The target is a DUF6894 domain-containing protein from Rhizobium, possibly just one domain of it. The binding site spans several strands and an adjoining glycine-rich loop, and the binder is an antibody Fv.

Target sequence: MTRYFFDIDNGDGFIPDQMGKNLDRNVEITDEIAQIVTDISNDEINGRDDFRVKVSVRDEAGNPIAVSTMTFATEWLKKES

Starting design: VH: EVQLVQSGAEVKKPGASVKVSCKASGYRITGYGIHWVRQAPGQGLEWMGRIFFHNGNTNYAQKFQGRVTMTRDTSISTAYMELSRLRSDDTAVYYCARSLFDYWGQGTLVTVSS VL: QSVLTQPPSVSEAPRQRVTISCSGSSSNIGVGFVHWYQQLPGKAPKLLIYYDDTRAAGVSDRFSGSKSGTSASLAISGLQSEDEADYYCAAGDVSENQTVFGGGTKLTVL

Binder residues are marked VH or VL and numbered sequentially along each chain; all others belong to the target. At the start, VH gathers around loop residue Asp12, while VL sets aromatic and acidic side chains against the strand carrying Arg52 and Lys54. All structures and binding effects here are computed, not measured. Each round mutates the working design, the best one so far.

## Round 1: VL 54 and 92

VL p.Thr54Glu and VL p.Gly92Leu together sharply reduce predicted target engagement. VL Thr54 originally hydrogen-bonds to Arg52, and VL Gly92 grazes Gly13 and Phe14. The variant cannot be placed reliably on the target, so its contacts are unknown. Leucine may crowd the target loop, but either mutation could be responsible.

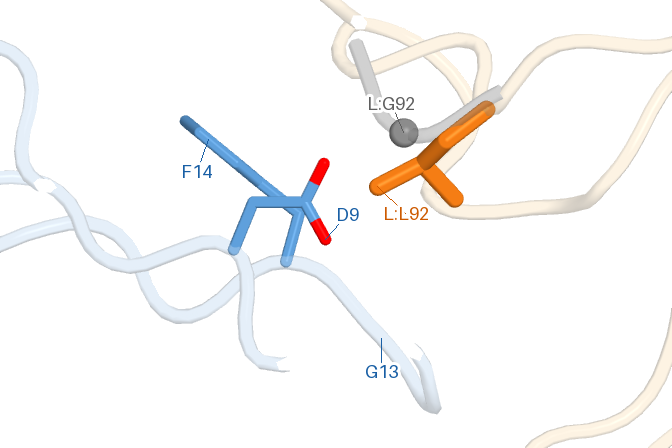
VL p.Gly92Leu, with the old residue in gray, the new in orange, and target Asp9, Gly13 and Phe14 in blue. Each close-up shows one of several predicted models, with close polar atoms joined by dashes; the text counts only contacts that most of the models share.

## Round 2: VL 93

Between the working design and the VL p.Asp93Leu variant, the better predicted binder is the working design. Both side chains only brush Phe14 from CDR-L3, so the contacts do not explain the loss.

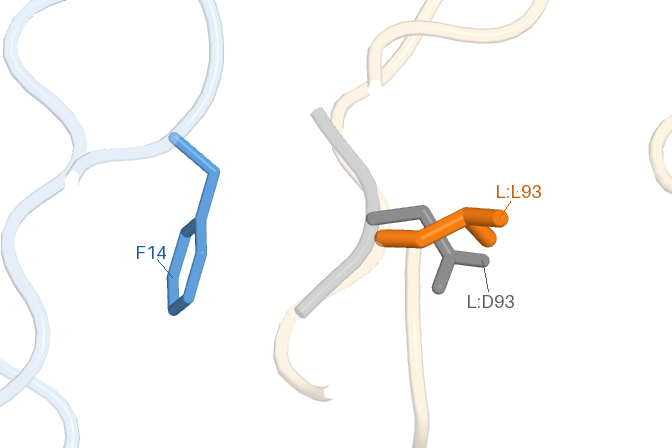
VL p.Asp93Leu beside target Phe14.

## Round 3: VH 35 and VL 93

Relative to the working design, VH p.His35Arg with VL p.Asp93Trp greatly weakens the modelled association. VH His35 rests against Asp12 and hydrogen-bonds to it, while VL Asp93 hardly reaches Phe14. Arginine might seem a natural partner for aspartate, but the variant has no dependable pose. Added bulk at either position could be the cause.

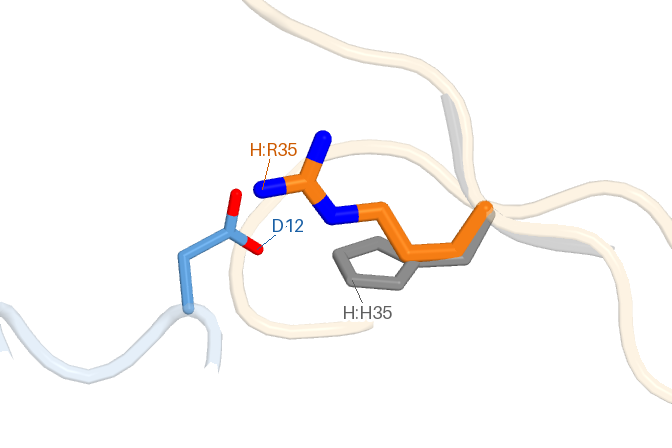
VH p.His35Arg near target Asp12, with the variant laid onto the earlier design's pose.

## Round 4: VH 33 and VL 52

VH p.Gly33Ser and VL p.Asp52Glu are evaluated together, and the computed call is favorable. Both enter the working design.

VH Ser33 lightly touches Asp12, where glycine had no lasting contact. VL Glu52 trades aspartate's salt bridge with Lys54 for glancing contact with Arg52 and Lys54. Hydrogen bonds from VH Ser99 to Asp12 and from the VL Gly32 backbone to Lys54 also disappear. These contacts do not readily explain the gain, and neither mutation can take sole credit.

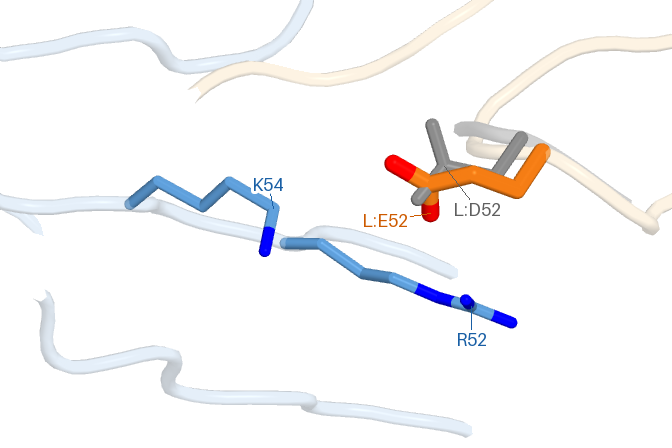
VL p.Asp52Glu with target Arg52 and Lys54.

## Round 5: VH 101 and VL 50, 51 and 94

The variant carrying VH p.Phe101His, VL p.Tyr50Gln, VL p.Tyr51Asp and VL p.Val94Ile is a far worse predicted binder than the working design.

Beforehand, VL Tyr51 lies against Asn10, Gly11, Phe51 and Arg52, and VL Tyr50 hydrogen-bonds to Asp50. VL Val94 meets Phe14, and VH Phe101 grazes Asp12. Afterward, no trustworthy pose emerges. Losing the broad face of VL Tyr51 is a plausible cause, though this round cannot isolate it.

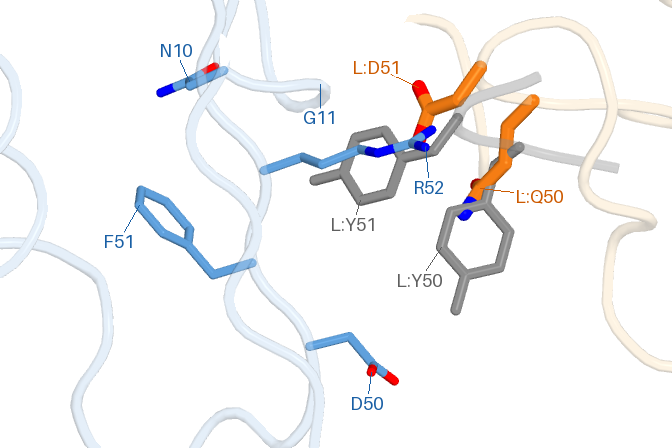
VL p.Tyr51Asp and VL p.Tyr50Gln with target Asn10, Gly11, Asp50, Phe51 and Arg52.

## Round 6: VH 35

VH p.His35Phe leaves predicted engagement comparable to the working design's, and histidine stays. Phenylalanine still packs against Asp12 but cannot hydrogen-bond to it, while VH Ser99 regains its own bond there. A flat ring may suffice when a neighbor supplies the polar contact.

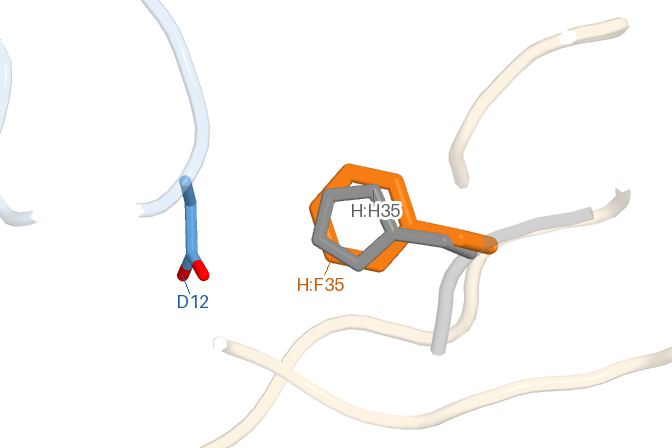
VH p.His35Phe beside target Asp12.

## Round 7: VL 99

Of the working design and the VL p.Thr99Asn variant, the variant is predicted to bind better, and it is carried forward.

Both side chains hydrogen-bond to the Asp12 backbone, so the differences lie elsewhere. VH Leu100 now packs against Asp12, VL Val94 meets Asp7, and the VL Val31 backbone bonds to Ser56. Asparagine's longer reach may preserve its bond while letting nearby loops settle closer.

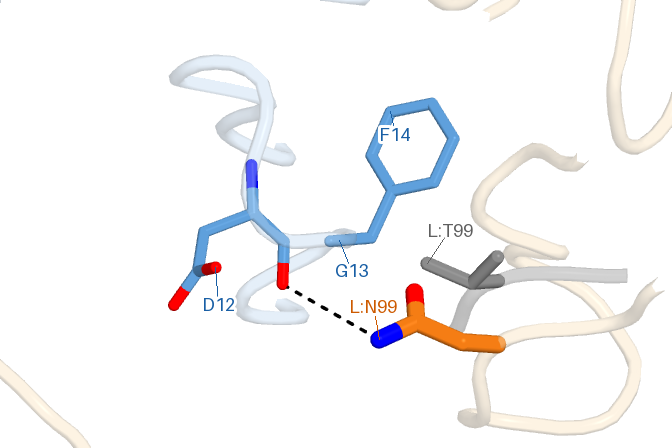
VL p.Thr99Asn with target Asp12, Gly13 and Phe14.

## Round 8: VL 51

On its own, VL p.Tyr51Asp greatly weakens the modelled association. The tyrosine covers Gly11, Phe51 and Arg52, and hydrogen-bonds to Arg48 and the backbones of Asn10 and Arg52. Aspartate keeps only its main-chain bond and packing with Arg52, and VL Thr54 loses its bond to that arginine.

The ring appears to bridge the target's loop and strand, which a short acid cannot do even with a positive charge nearby. This mutation could account for much of the loss in round 5.

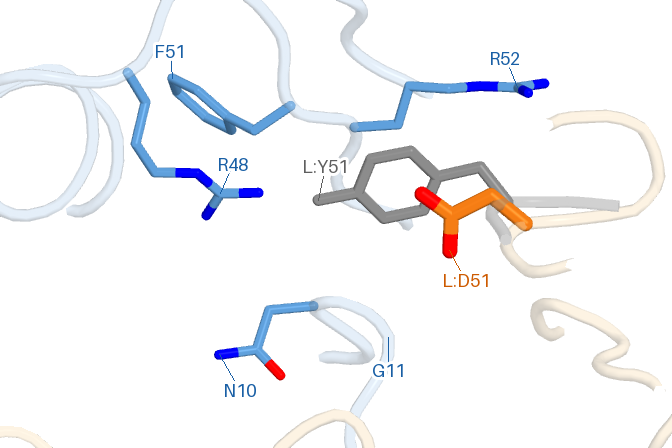
VL p.Tyr51Asp with target Asn10, Gly11, Arg48, Phe51 and Arg52.

## Round 9: VL 93

For VL p.Asp93Met, the computed verdict on binding is unfavorable. Methionine, like aspartate, only skims Phe14. VL Asn99 gains a bond to the Gly13 backbone, but VL Val31 loses its bond to Ser56. The salt bridge from VL Glu52 to Lys54, present in the working design by now, also goes. The effect may therefore be indirect, through loop positioning.

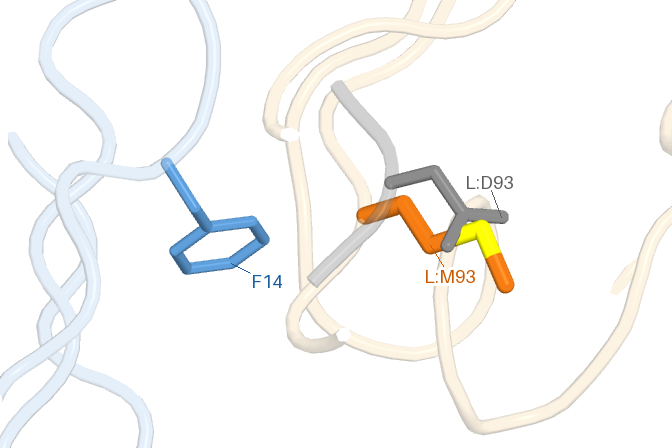
VL p.Asp93Met beside target Phe14.

## Round 10: VL 33

The VL p.Phe33Met variant is expected to bind worse than the working design. Methionine keeps the main-chain bond to Asp9 and the packing against Asp9, Asn10, Arg52, Val53 and Lys54. VL Gly32 gains a backbone bond to Lys54, but VL Tyr51 loses its bond to Asn10 and VL Thr54 its bond to Arg52. A rigid ring may organize this patch better than a flexible chain touching the same residues.

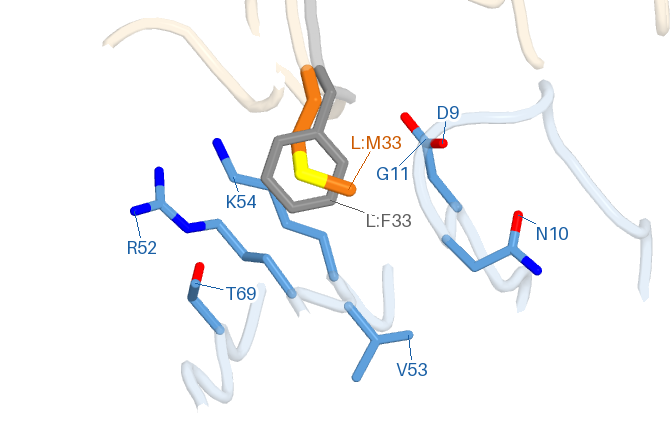
VL p.Phe33Met with target Asp9, Asn10, Gly11, Arg52, Val53, Lys54 and Thr69.

## Round 11: VL 30

VL p.Gly30Leu improves predicted engagement and joins the working design. Glycine makes no consistent contact here, whereas leucine just reaches Pro64 and Val67 from CDR-L1. VL Tyr51 loses its bond to the Asn10 backbone. Covering a nonpolar edge of the site may help, although such light contact is only a partial explanation.

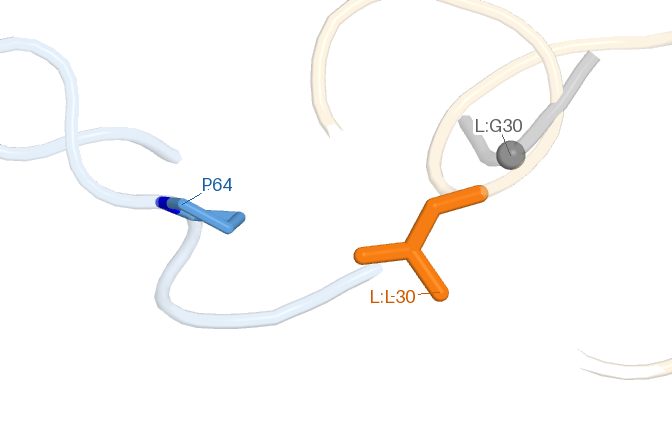
VL p.Gly30Leu near target Pro64.

## Round 12: VH 99

Between the working design and the VH p.Ser99Gly variant, neither is the better predicted binder, so serine remains. Both residues sit at the fringe of Asp12. Neighboring VH Leu100 loses its backbone bond and packing with Asp12, apparently at little cost.

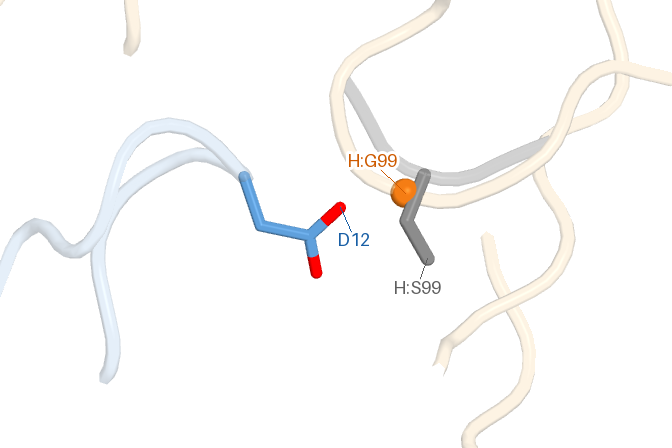
VH p.Ser99Gly beside target Asp12.

## Round 13: VH 31, 32 and 101 and VL 94

Together, VH p.Gly31Ser, VH p.Tyr32Asp, VH p.Phe101Arg and VL p.Val94Leu strengthen the modelled association, and all four are kept.

VH Asp32 forms a salt bridge with Arg48, where tyrosine had no stable contact. VH Arg101 replaces a faint touch on Asp12 with packing against Gly11 and a bond to the Asn10 backbone, though it brings positive charge near Arg48. VL Leu94 keeps valine's contacts with Asp7 and Phe14 and adds Pro16. VH position 31 stays off the target.

Elsewhere, VH Ser99 bonds to Asp12 and VL Tyr50 to Asp50, while VH Leu100 leaves Gly11. Charge pairing and wider nonpolar packing are both plausible contributors, but their shares are unknown.

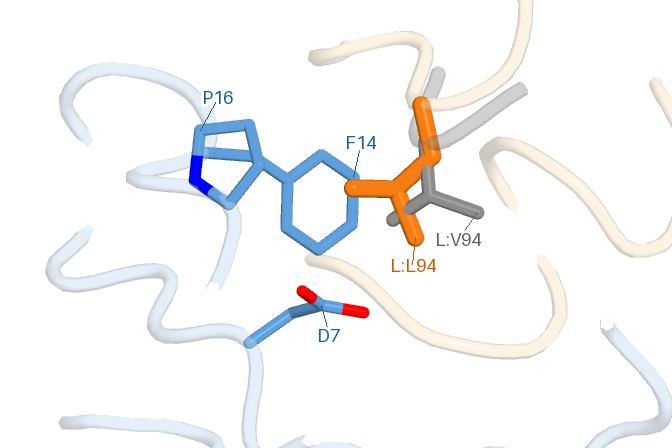
VL p.Val94Leu with target Asp7, Phe14 and Pro16.

## Round 14: VH 32 and 101 and VL 32 and 54

VH p.Asp32Tyr, VH p.Arg101Phe, VL p.Gly32Leu and VL p.Thr54Ala are assessed as a set, and the computed call is strongly unfavorable.

The VH reversions remove both positions' contacts, including the Arg48 salt bridge. VL Ala54 cannot make threonine's hydrogen bond to Arg52. VL Leu32 presses on Asp9 and Phe14, which glycine only grazed, while VL Val31 loses Phe14 and VH Phe52 loses Ile15. Gains elsewhere, such as VL Phe33 reaching Thr69, do not compensate. Lost polar contacts and crowding in CDR-L1 may both matter.

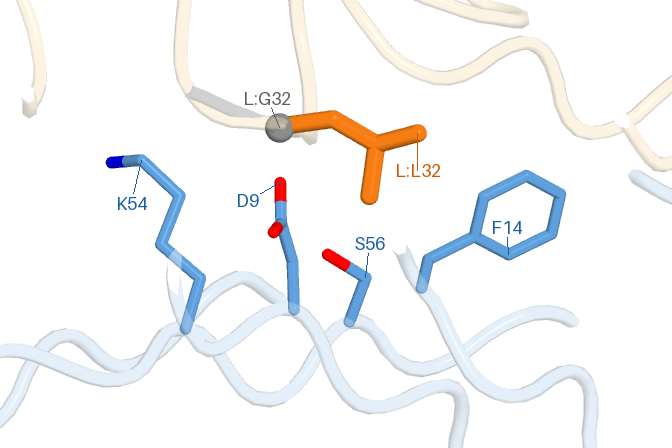
VL p.Gly32Leu with target Asp9, Phe14, Lys54 and Ser56.

## Round 15: VH 101

The VH p.Arg101Met variant is predicted to bind about as well as the working design, which keeps arginine. Methionine gives up the contacts with Asn10 and Gly11 but also removes the like charge near Arg48. Nearby packing shifts, and the bonds from VH Ser99 and VL Tyr50 disappear. These effects may cancel, and arginine seems unnecessary for retaining the gain of round 13.

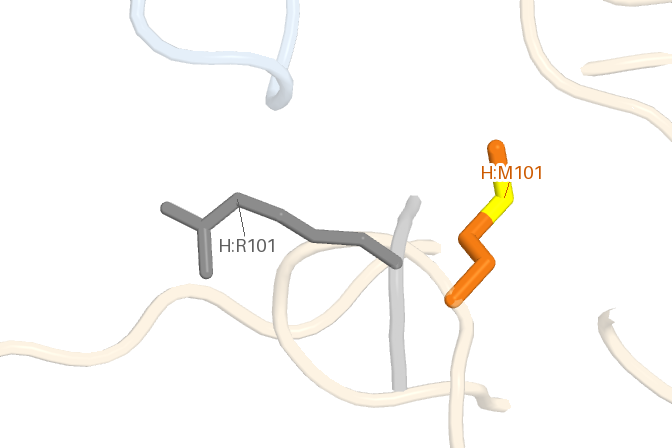
VH p.Arg101Met, with the old binder laid onto the new pose and no target residue close enough to draw.

## Round 16: VH 99

With VH p.Ser99Asn, predicted engagement is about unchanged, and serine stays. Its hydrogen bond to Asp12 gives way to a marginal contact from asparagine. Together with the glycine result, this suggests a tolerant position, perhaps because Asp12 has other partners.

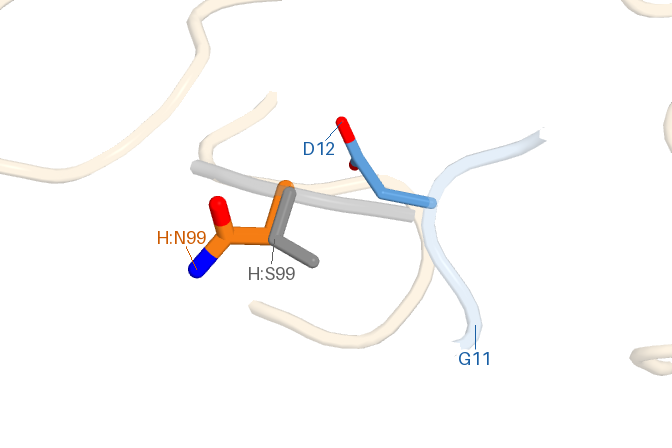
VH p.Ser99Asn with target Gly11 and Asp12.

## Round 17: VL 93

Of the working design and the VL p.Asp93Val variant, the working design is the better predicted binder. Contact with Phe14 stays slight, VL Tyr51 gains a bond to the Asn10 backbone, and VL Asn97 meets Pro16, so the contacts do not explain the decline. Leucine, methionine and valine all fare worse here, suggesting that aspartate supports the loop's shape or suits a water-exposed position.

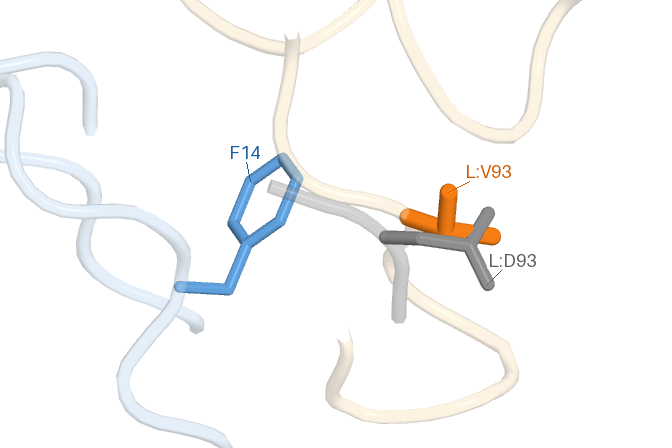
VL p.Asp93Val beside target Phe14.

## What this target wants

The best design overall comes from round 13 and is predicted to bind far better than the start, with a confidently modelled interface. Its VH carries p.Gly31Ser, p.Tyr32Asp, p.Gly33Ser and p.Phe101Arg. Its VL carries p.Gly30Leu, p.Asp52Glu, p.Val94Leu and p.Thr99Asn.

Final design: VH: EVQLVQSGAEVKKPGASVKVSCKASGYRITSDSIHWVRQAPGQGLEWMGRIFFHNGNTNYAQKFQGRVTMTRDTSISTAYMELSRLRSDDTAVYYCARSLRDYWGQGTLVTVSS VL: QSVLTQPPSVSEAPRQRVTISCSGSSSNILVGFVHWYQQLPGKAPKLLIYYEDTRAAGVSDRFSGSKSGTSASLAISGLQSEDEADYYCAAGDLSENQNVFGGGTKLTVL

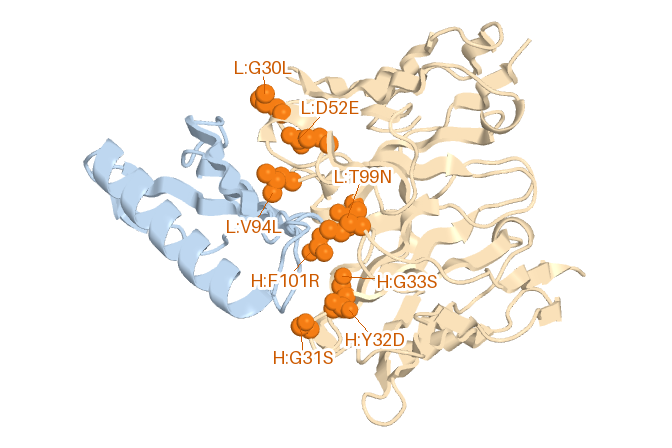
The final complex, with the target in pale blue, the binder in pale orange and side chains that differ from the start as orange spheres.

The predictions favor aromatic rings at VL 33 and VL 51, spanning the target's Asp9 to Gly11 stretch and its Arg52 strand. Acidic partners surround this core: VH Asp32 for Arg48, VL Asp53 for Arg52 and VL Glu52 for Lys54, though none is tested alone. Target Asp12 sits among hydrogen-bond donors, including VH Ser33, VH His35 and VH Arg50, and not every bond to it appears essential.

Single mutations support asparagine at VL 99 and leucine at VL 30, beside the target's nonpolar edge. Leucine at VL 94 fits over Phe14 and Pro16, although it arrives as part of a group. VH 99 and VH 101 allow some variation.

The predictions argue against replacing VL Tyr51 with a short acid, VL Phe33 with a flexible chain, or VL Asp93 with a hydrophobic residue. Bulk at VL Gly32 or VL Gly92, arginine at VH 35 and loss of VL Thr54 also deserve caution, though the evidence against them comes only from combined mutations.